Designing a Minibinder for the XisI Protein

The starting design is a helical minibinder of 79 residues that rests its second and third helices, and the loop between them, against the bacterial XisI protein.

Target sequence: MDKLLKYKTLVKEVLASYARQGAVEPDSKEHLETQLLFDDTNLHYQVLRIGWQGIQNTFSVIFHIDIKDGKIWVQRNISDYDIIGDLEAKGIPKEDIVLAFYSPKMRPYTGYAEA

Starting binder sequence: MSLEEQLKELAEDYEKFVSDLEKAAEAGSSLETIALGSLKSKQRISRKHFPIPGVFEILVEALEEFVDEQEKKEAAAAQ

The two are predicted to dock like this:
Amino acid sequence: MDKLLKYKTLVKEVLASYARQGAVEPDSKEHLETQLLFDDTNLHYQVLRIGWQGIQNTFSVIFHIDIKDGKIWVQRNISDYDIIGDLEAKGIPKEDIVLAFYSPKMRPYTGYAEA
Amino acid sequence: MSLEEQLKELAEDYEKFVSDLEKAAEAGSSLETIALGSLKSKQRISRKHFPIPGVFEILVEALEEFVDEQEKKEAAAAQ
Repeated sequence: MDKLLKYKTLVKEVLASYARQGAVEPDSKEHLETQLLFDDTNLHYQVLRIGWQGIQNTFSVIFHIDIKDGKIWVQRNISDYDIIGDLEAKGIPKEDIVLAFYSPKMRPYTGYAEA
Repeated sequence: MSLEEQLKELAEDYEKFVSDLEKAAEAGSSLETIALGSLKSKQRISRKHFPIPGVFEILVEALEEFVDEQEKKEAAAAQ
């Protein structure tokens, strides 16, 4: 399996697994849903939570991951899930992971790829 | 909890987050340790205050301002 195909597969797998754990059943009293937005053409992968709990609106990107230049760019993770640790456990090396939610100046402090 | 009370609690969590960065630096932790060590706190605070938007990003900005201030202090001490 080539590297790009491997990374696309692994990223979609971990995001889909997260979404299944947090899914709200359609007949729930909560009107929230979890959406997977996977663009295999431009290599953008998101998990969103969208909807209403009473008068409280939710429209939130929980995860955003890009695959760029043979690396996984973690743009957003506002969950408790250690997606970075899980990606490493699946064999993705630190030099192929960018903590993109940090500025370029901050990334040298992380021990992950700068770009 | 009312929105006002939620925002006050968020402000308290932000202040504690910054205070914890300062304590770690005073205890001799490296900037690498502080940056990586604070990630779980940012995620926890962000989840606690869900669905308030921008909480994680505000905490990242606080960390990056803190690191910038520490670098300036180190540069000044080296003169």

The binder's loop lies on target strands carrying Gln56, Thr58, Ser60 and Ile62. Its helices cover the target's loop residues Ile78, Phe101 and Tyr102 and reach a target helix bearing Met106 and Tyr109. All structures and binding effects here are computed estimates, and none has been tested by experiment. Each variant is built on and compared with the baseline, the best design so far, and replacements always refer to the binder.

1. Problem: In the binder's loop, Phe50 rests on the target's Thr58, Ser60 and Ile62, and Pro51 on its Gln56 and Thr58. Glu32 in helix 2 meets target Tyr109. What do E32P, F50R and P51E do together? Solution: Predicted binding is weaker. Pro32 and Glu51 still reach target Tyr109 and Gln56, but Arg50 lands near the target's Arg49. Repulsion between positive charges is a plausible cause, though proline may also strain the helix.

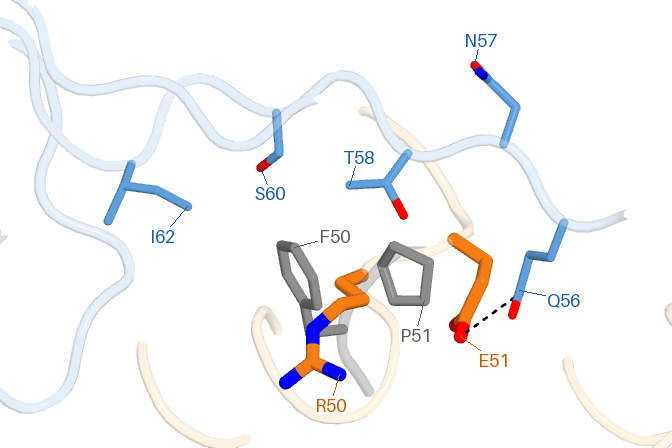
F50R and P51E beside target Gln56, Thr58, Ser60 and Ile62, with old side chains gray, new ones orange and target residues blue. In every panel, a dashed line is a polar contact in that particular model; a bond that most other predictions lack is treated as absent in the text.

2. Problem: Ser46 in binder helix 2 only grazes the target's Ile78. How does S46I fare? Solution: It underperforms badly in silico, and the model finds no reliable placement for the binder. A bulky, branched side chain may not fit where serine does, but there are no dependable contacts to confirm this.

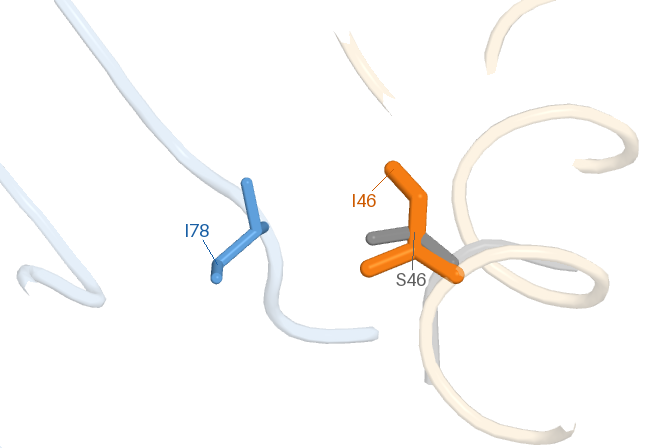
S46I next to target Ile78.

3. Problem: Binder Ser46 brushes target Ile78. In helix 3, Glu57 forms a salt bridge with the target's Arg76, and Leu63 lies against its Tyr102 and Met106. What follows from S46N, E57A and L63K? Solution: By the model, this variant is far less likely to bind. Its placement is uncertain. Removing a salt bridge and bringing charge to a hydrophobic patch could both contribute.

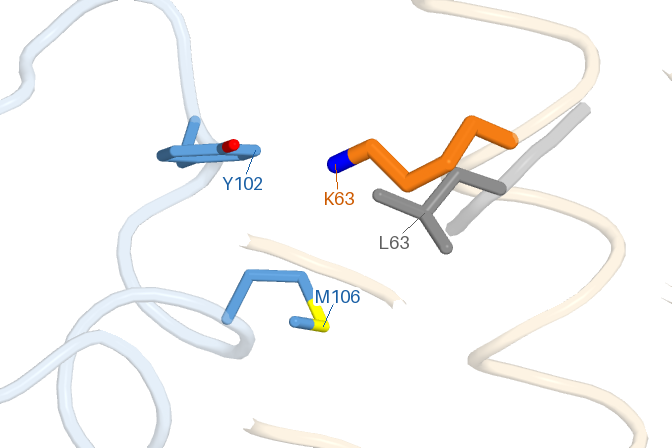
L63K with target Tyr102 and Met106.

4. Problem: In binder helix 2, Leu36 touches the target's Thr110 and Tyr112, while Arg44 has no lasting partner. Leu63 meets target Tyr102 and Met106. What is the effect of L36F, R44M and L63G? Solution: The predicted effect is negative. Phe36 additionally reaches target Leu99, but neither Met44 nor Gly63 holds a contact. Glycine may leave the hydrophobic patch uncovered and loosen helix 3.

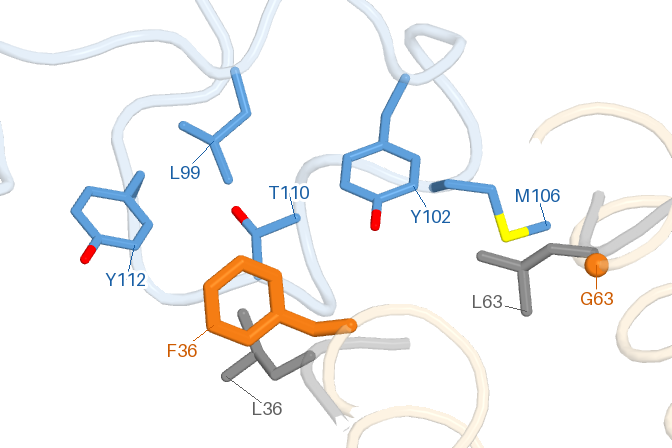
L36F and L63G among target Leu99, Tyr102, Met106, Thr110 and Tyr112.

5. Problem: The ring of binder Phe50 spans the target's Thr58, Ser60 and Ile62. What happens with F50L alone? Solution: Predicted binding is stronger, and this variant becomes the baseline. Leu50 keeps target Thr58 and Ser60. Elsewhere, binder Gln6 hydrogen-bonds to target Gln56, and binder Gln43 engages the target's Asn77 backbone and Ile78, although binder Arg47 loses its salt bridge to target Asp80. The smaller hydrophobic side chain may let the binder settle more comfortably.

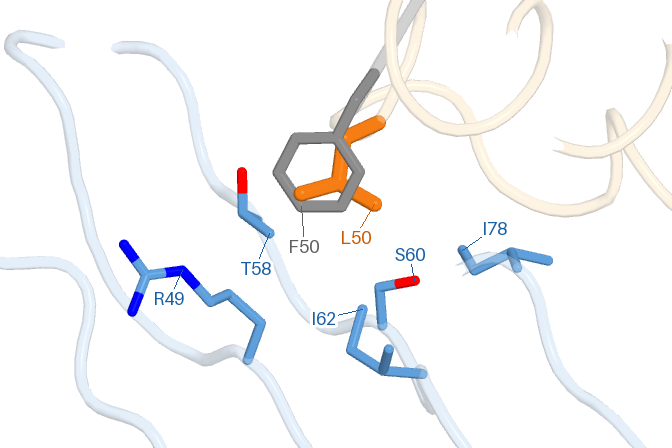
F50L with target Arg49, Thr58, Ser60, Ile62 and Ile78.

6. Problem: Phe56 in binder helix 3 nestles against the target's Ile78 and Phe101. What does adding a hydroxyl through F56Y do? Solution: It is predicted to destabilize the complex greatly. Tyr56 has the same neighbors, so the contacts alone do not explain the result. One possibility is that the hydroxyl is buried without a hydrogen-bond partner.

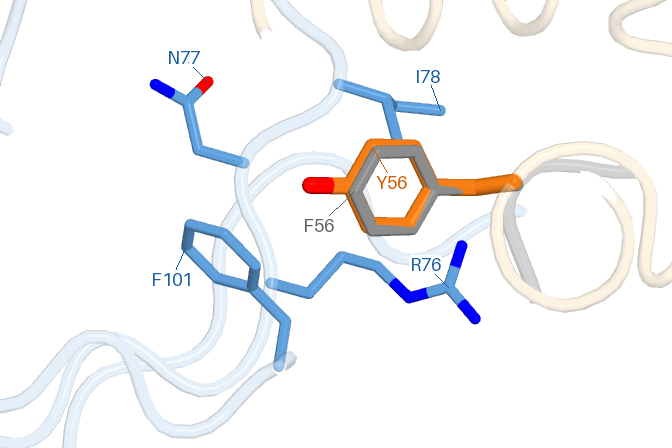
F56Y near target Arg76, Asn77, Ile78 and Phe101.

7. Problem: Ala35 in binder helix 2 hydrogen-bonds through its backbone to target Tyr102. Pro51 touches target Gln56, and Leu63 covers target Tyr102 and Met106. How do A35L, P51N and L63A fare? Solution: The variant outperforms the baseline in silico, and all three replacements carry forward. Leu35 keeps the backbone bond and now covers target Tyr102 and Met106, which Ala63 relinquishes. Asn51 stays on target Gln56, and Leu50 gains target Arg49. Helix 2 seems to take over a packing job from helix 3, though no single replacement can be credited.

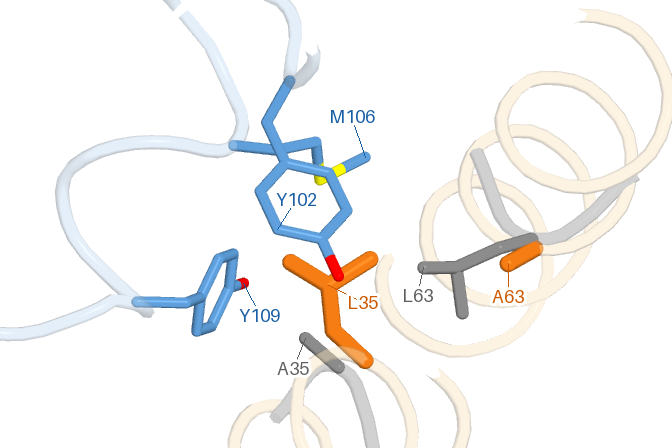
A35L and L63A around target Tyr102, Met106 and Tyr109.

8. Problem: Gln43 in binder helix 2 engages the target's Asn77 backbone and Ile78. Leu50 lies on target Arg49, Thr58 and Ser60, and Asn51 on target Gln56. What comes of Q43R, L50E and N51D? Solution: Predicted binding is much weaker. Glu50 forms a salt bridge with target Arg49, Asp51 hydrogen-bonds to target Thr58, and Arg43 bonds to the backbone of target Ser79. However, binder Arg47 loses its bonds to the target backbone. The new polar pairs may not repay that loss and the cost of stripping water from charges.

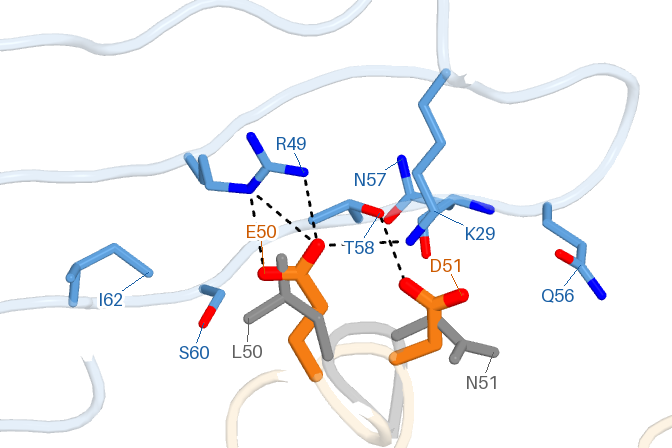
L50E and N51D with target Arg49, Gln56, Thr58 and Ser60.

9. Problem: Binder Glu32 leans on target Tyr109, Glu57 pairs with target Arg76, and Val67 in helix 3 touches target Met106 and Tyr109. What about E32V, E57Q and V67L? Solution: The predicted effect is strongly negative, with no trustworthy bound arrangement. Losing the salt bridge is one candidate cause, and disturbed packing around target Tyr109 is another.

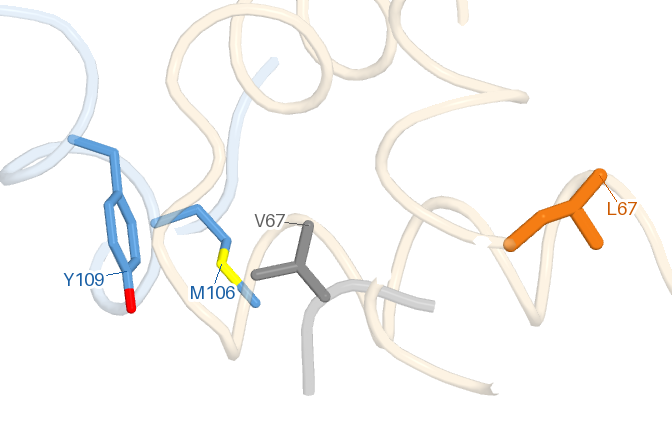
V67L, overlaid on the baseline's pose, beside target Met106 and Tyr109.

10. Problem: Binder Leu50 sits on the target's Arg49, Thr58 and Ser60, Asn51 on its Gln56, and Val67 on its Met106 and Tyr109. Where do L50M, N51F and V67L lead? Solution: This variant underperforms in silico. Phe51 spreads over target Gln53, Gln56, Asn57 and Thr58. Met50 retains only target Thr58, adding a backbone hydrogen bond, and Leu67 retains only target Met106. The packing surrendered may outweigh what the ring adds.

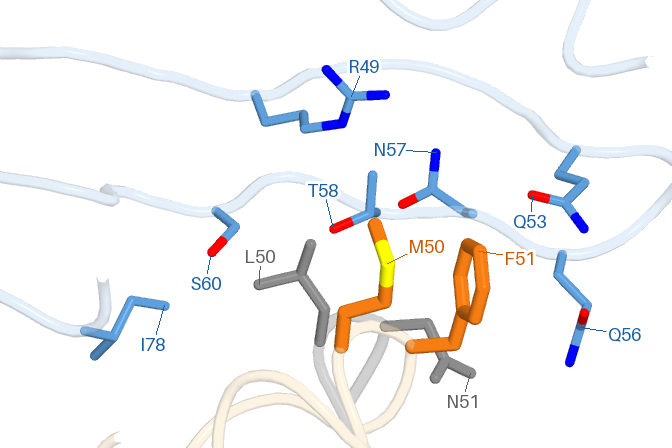
L50M and N51F against target Arg49, Gln53, Gln56, Asn57 and Thr58.

11. Problem: Binder Asn51 contacts the target's Gln56, Phe56 its Ile78 and Phe101, and Glu57 its Arg76. What results from N51L, F56K and E57M? Solution: Binding becomes much less likely, by the model, which cannot place the binder with confidence. Lysine probably suits the hydrophobic site poorly, and methionine cannot form the salt bridge, but their effects are not separated.

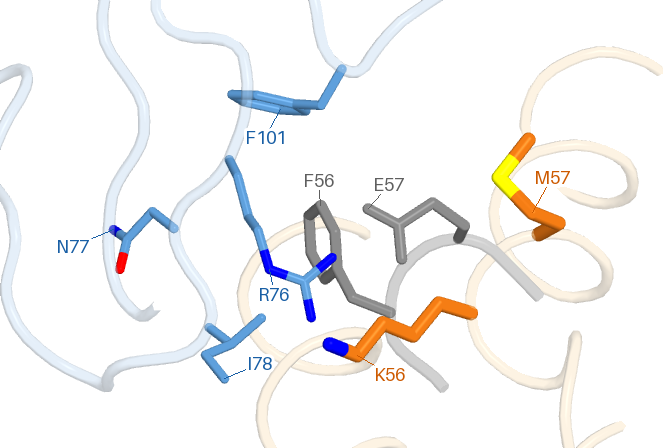
F56K and E57M near target Arg76, Ile78 and Phe101.

12. Problem: Arg47 in binder helix 2 hydrogen-bonds to the backbone of target Ile78 and Ser79 and lies along both residues and target Asp80. What does R47G do? Solution: The replacement is predicted to destabilize the complex. Gly47 scarcely reaches target Ile78, although binder Leu50 picks up target Ile62. The lost grip on this target loop is the likely cost, perhaps along with a more flexible helix.

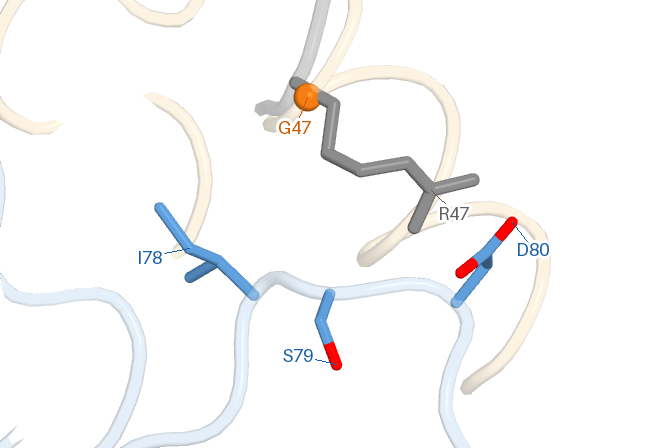
R47G beside target Ile78, Ser79 and Asp80.

13. Problem: Binder Leu50 rests on target Arg49, Thr58 and Ser60. How does L50R behave on its own? Solution: Predicted binding is far weaker. Arg50 makes only glancing contact with target Thr58 and Ser60, and binder Glu71 loses a salt bridge to target Lys105. As in the first variant, a positive charge near target Arg49 seems unwelcome, and here the replacement is isolated.

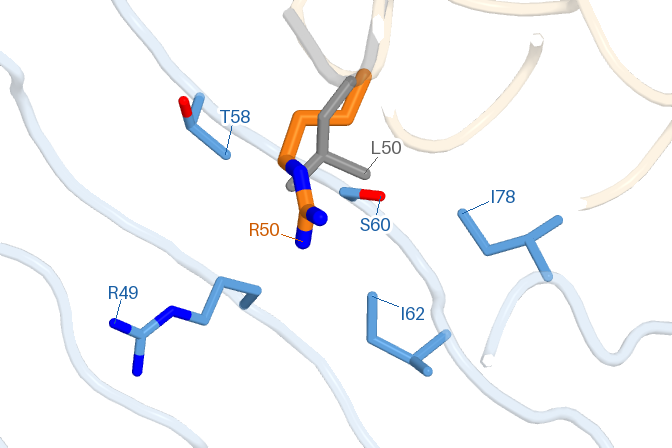
L50R with target Arg49, Thr58 and Ser60.

14. Problem: Binder Leu36 touches the target's Thr110, and Leu50 its Arg49, Thr58 and Ser60. Glu64 in helix 3 hydrogen-bonds to the side chain and backbone of target Ser103 and touches target Met106. What do L36Q, L50I and E64L bring? Solution: The variant underperforms by a wide margin in silico. Gln36 keeps its neighbor, Ile50 loses target Arg49, and Leu64 lies against target Tyr102 and Met106. Leucine cannot reproduce glutamate's hydrogen bonds, which may account for part of the decline.

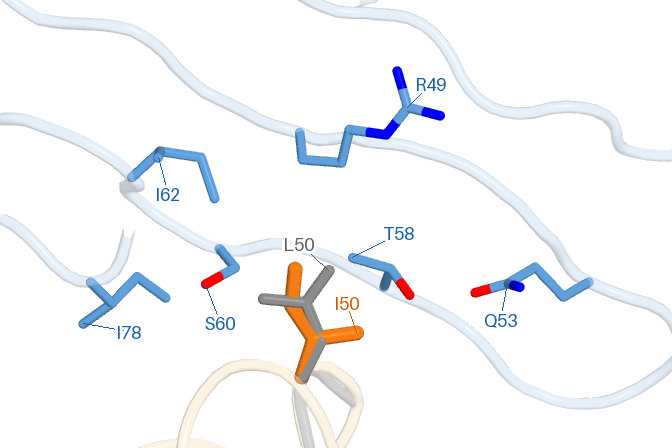
L50I among target Arg49, Thr58, Ser60 and Ile62.

15. Problem: Binder Arg47 holds the backbone of target Ile78 and Ser79. In helix 3, Asp68 and Glu71 form salt bridges with target Lys105, and Glu71 also hydrogen-bonds to target Tyr109. What follows from R47I, D68N and E71Q? Solution: The predicted effect is sharply negative, and no convincing complex emerges. Removing these charges may loosen separate polar anchors at once.

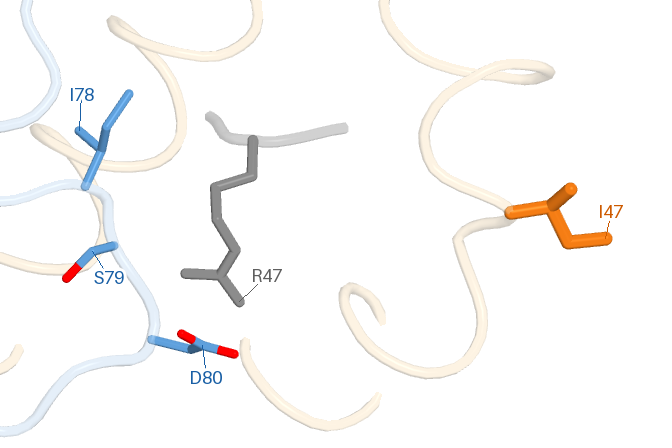
R47I, overlaid on the baseline's pose, with target Ile78, Ser79 and Asp80.

16. Problem: Binder Leu50 and Asn51 cover the target's Arg49, Gln56, Thr58 and Ser60, while Val60 in helix 3 meets target Tyr102. How do L50R, N51E and V60Q compare? Solution: They are predicted to destabilize the complex severely. Arg50 keeps only target Thr58, and Glu51 just skims target Asn57. Gln60 reaches target Phe101 and Tyr102, while binder Leu35 loses its backbone bond to that tyrosine. Given its effect alone, L50R could explain much of this.

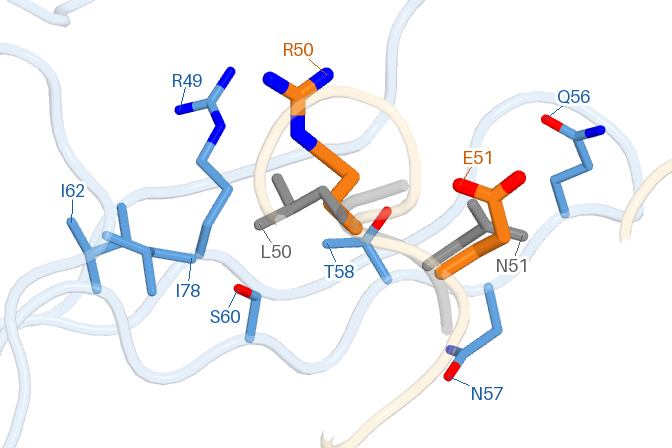
L50R and N51E near target Arg49, Gln56, Asn57 and Thr58.

17. Problem: Binder Asn51 touches the target's Gln56, Glu57 pairs with its Arg76, and Val60 rests on its Tyr102. What happens with N51S, E57Y and V60Y? Solution: The model makes this variant far less likely to bind. Ser51 hydrogen-bonds to target Gln56 and Tyr60 to target Ser103, but Tyr57 hardly engages target Arg76. Binder Leu35 loses target Tyr102, and binder Glu64 loses the backbone of target Ser103. The large Tyr60 may displace established interactions, compounding the missing salt bridge.

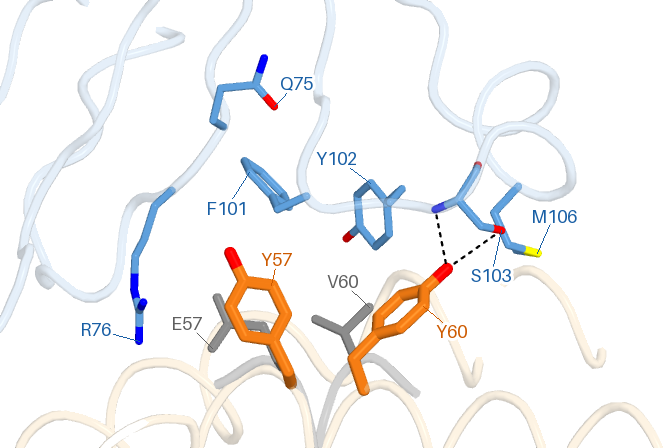
V60Y and E57Y with target Gln75, Arg76, Tyr102 and Ser103.

The best design overall is variant 7, which carries A35L, F50L, P51N and L63A. Its predicted binding is much stronger than that of the starting design, and its interface is modeled with confidence.

Final binder sequence: MSLEEQLKELAEDYEKFVSDLEKAAEAGSSLETILLGSLKSKQRISRKHLNIPGVFEILVEAAEEFVDEQEKKEAAAAQ

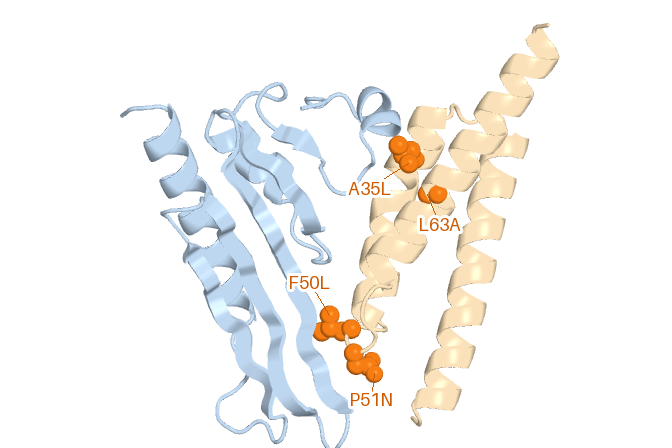
The final complex, with the target pale blue, the binder pale orange and side chains that differ from the start as orange spheres.

What does XisI want from a binder? The predictions favor a hydrophobic center, with binder Phe56 against target Ile78 and Phe101, Leu39 against target Phe101, and Val60 against target Tyr102. Binder Leu35, tested only alongside Ala63 and Asn51 when introduced, covers target Tyr102 and Met106. On the target's strands, leucine is the favored residue among those tried at binder position 50.

Around that center, the predictions favor polar anchors. Binder Arg47, which holds the backbone of target Ile78 and Ser79, has the support of an isolated replacement. The evidence is less direct for the binder's acidic residues: Glu57 facing the target's Arg76, Glu64 facing its Ser103, and Asp68 and Glu71 facing its Lys105.

The predictions disfavor charge at binder position 50, most clearly arginine, as well as isoleucine at 46 and tyrosine at 56. They also suggest caution with new hydrogen bonds or larger side chains that come at the expense of the existing anchors.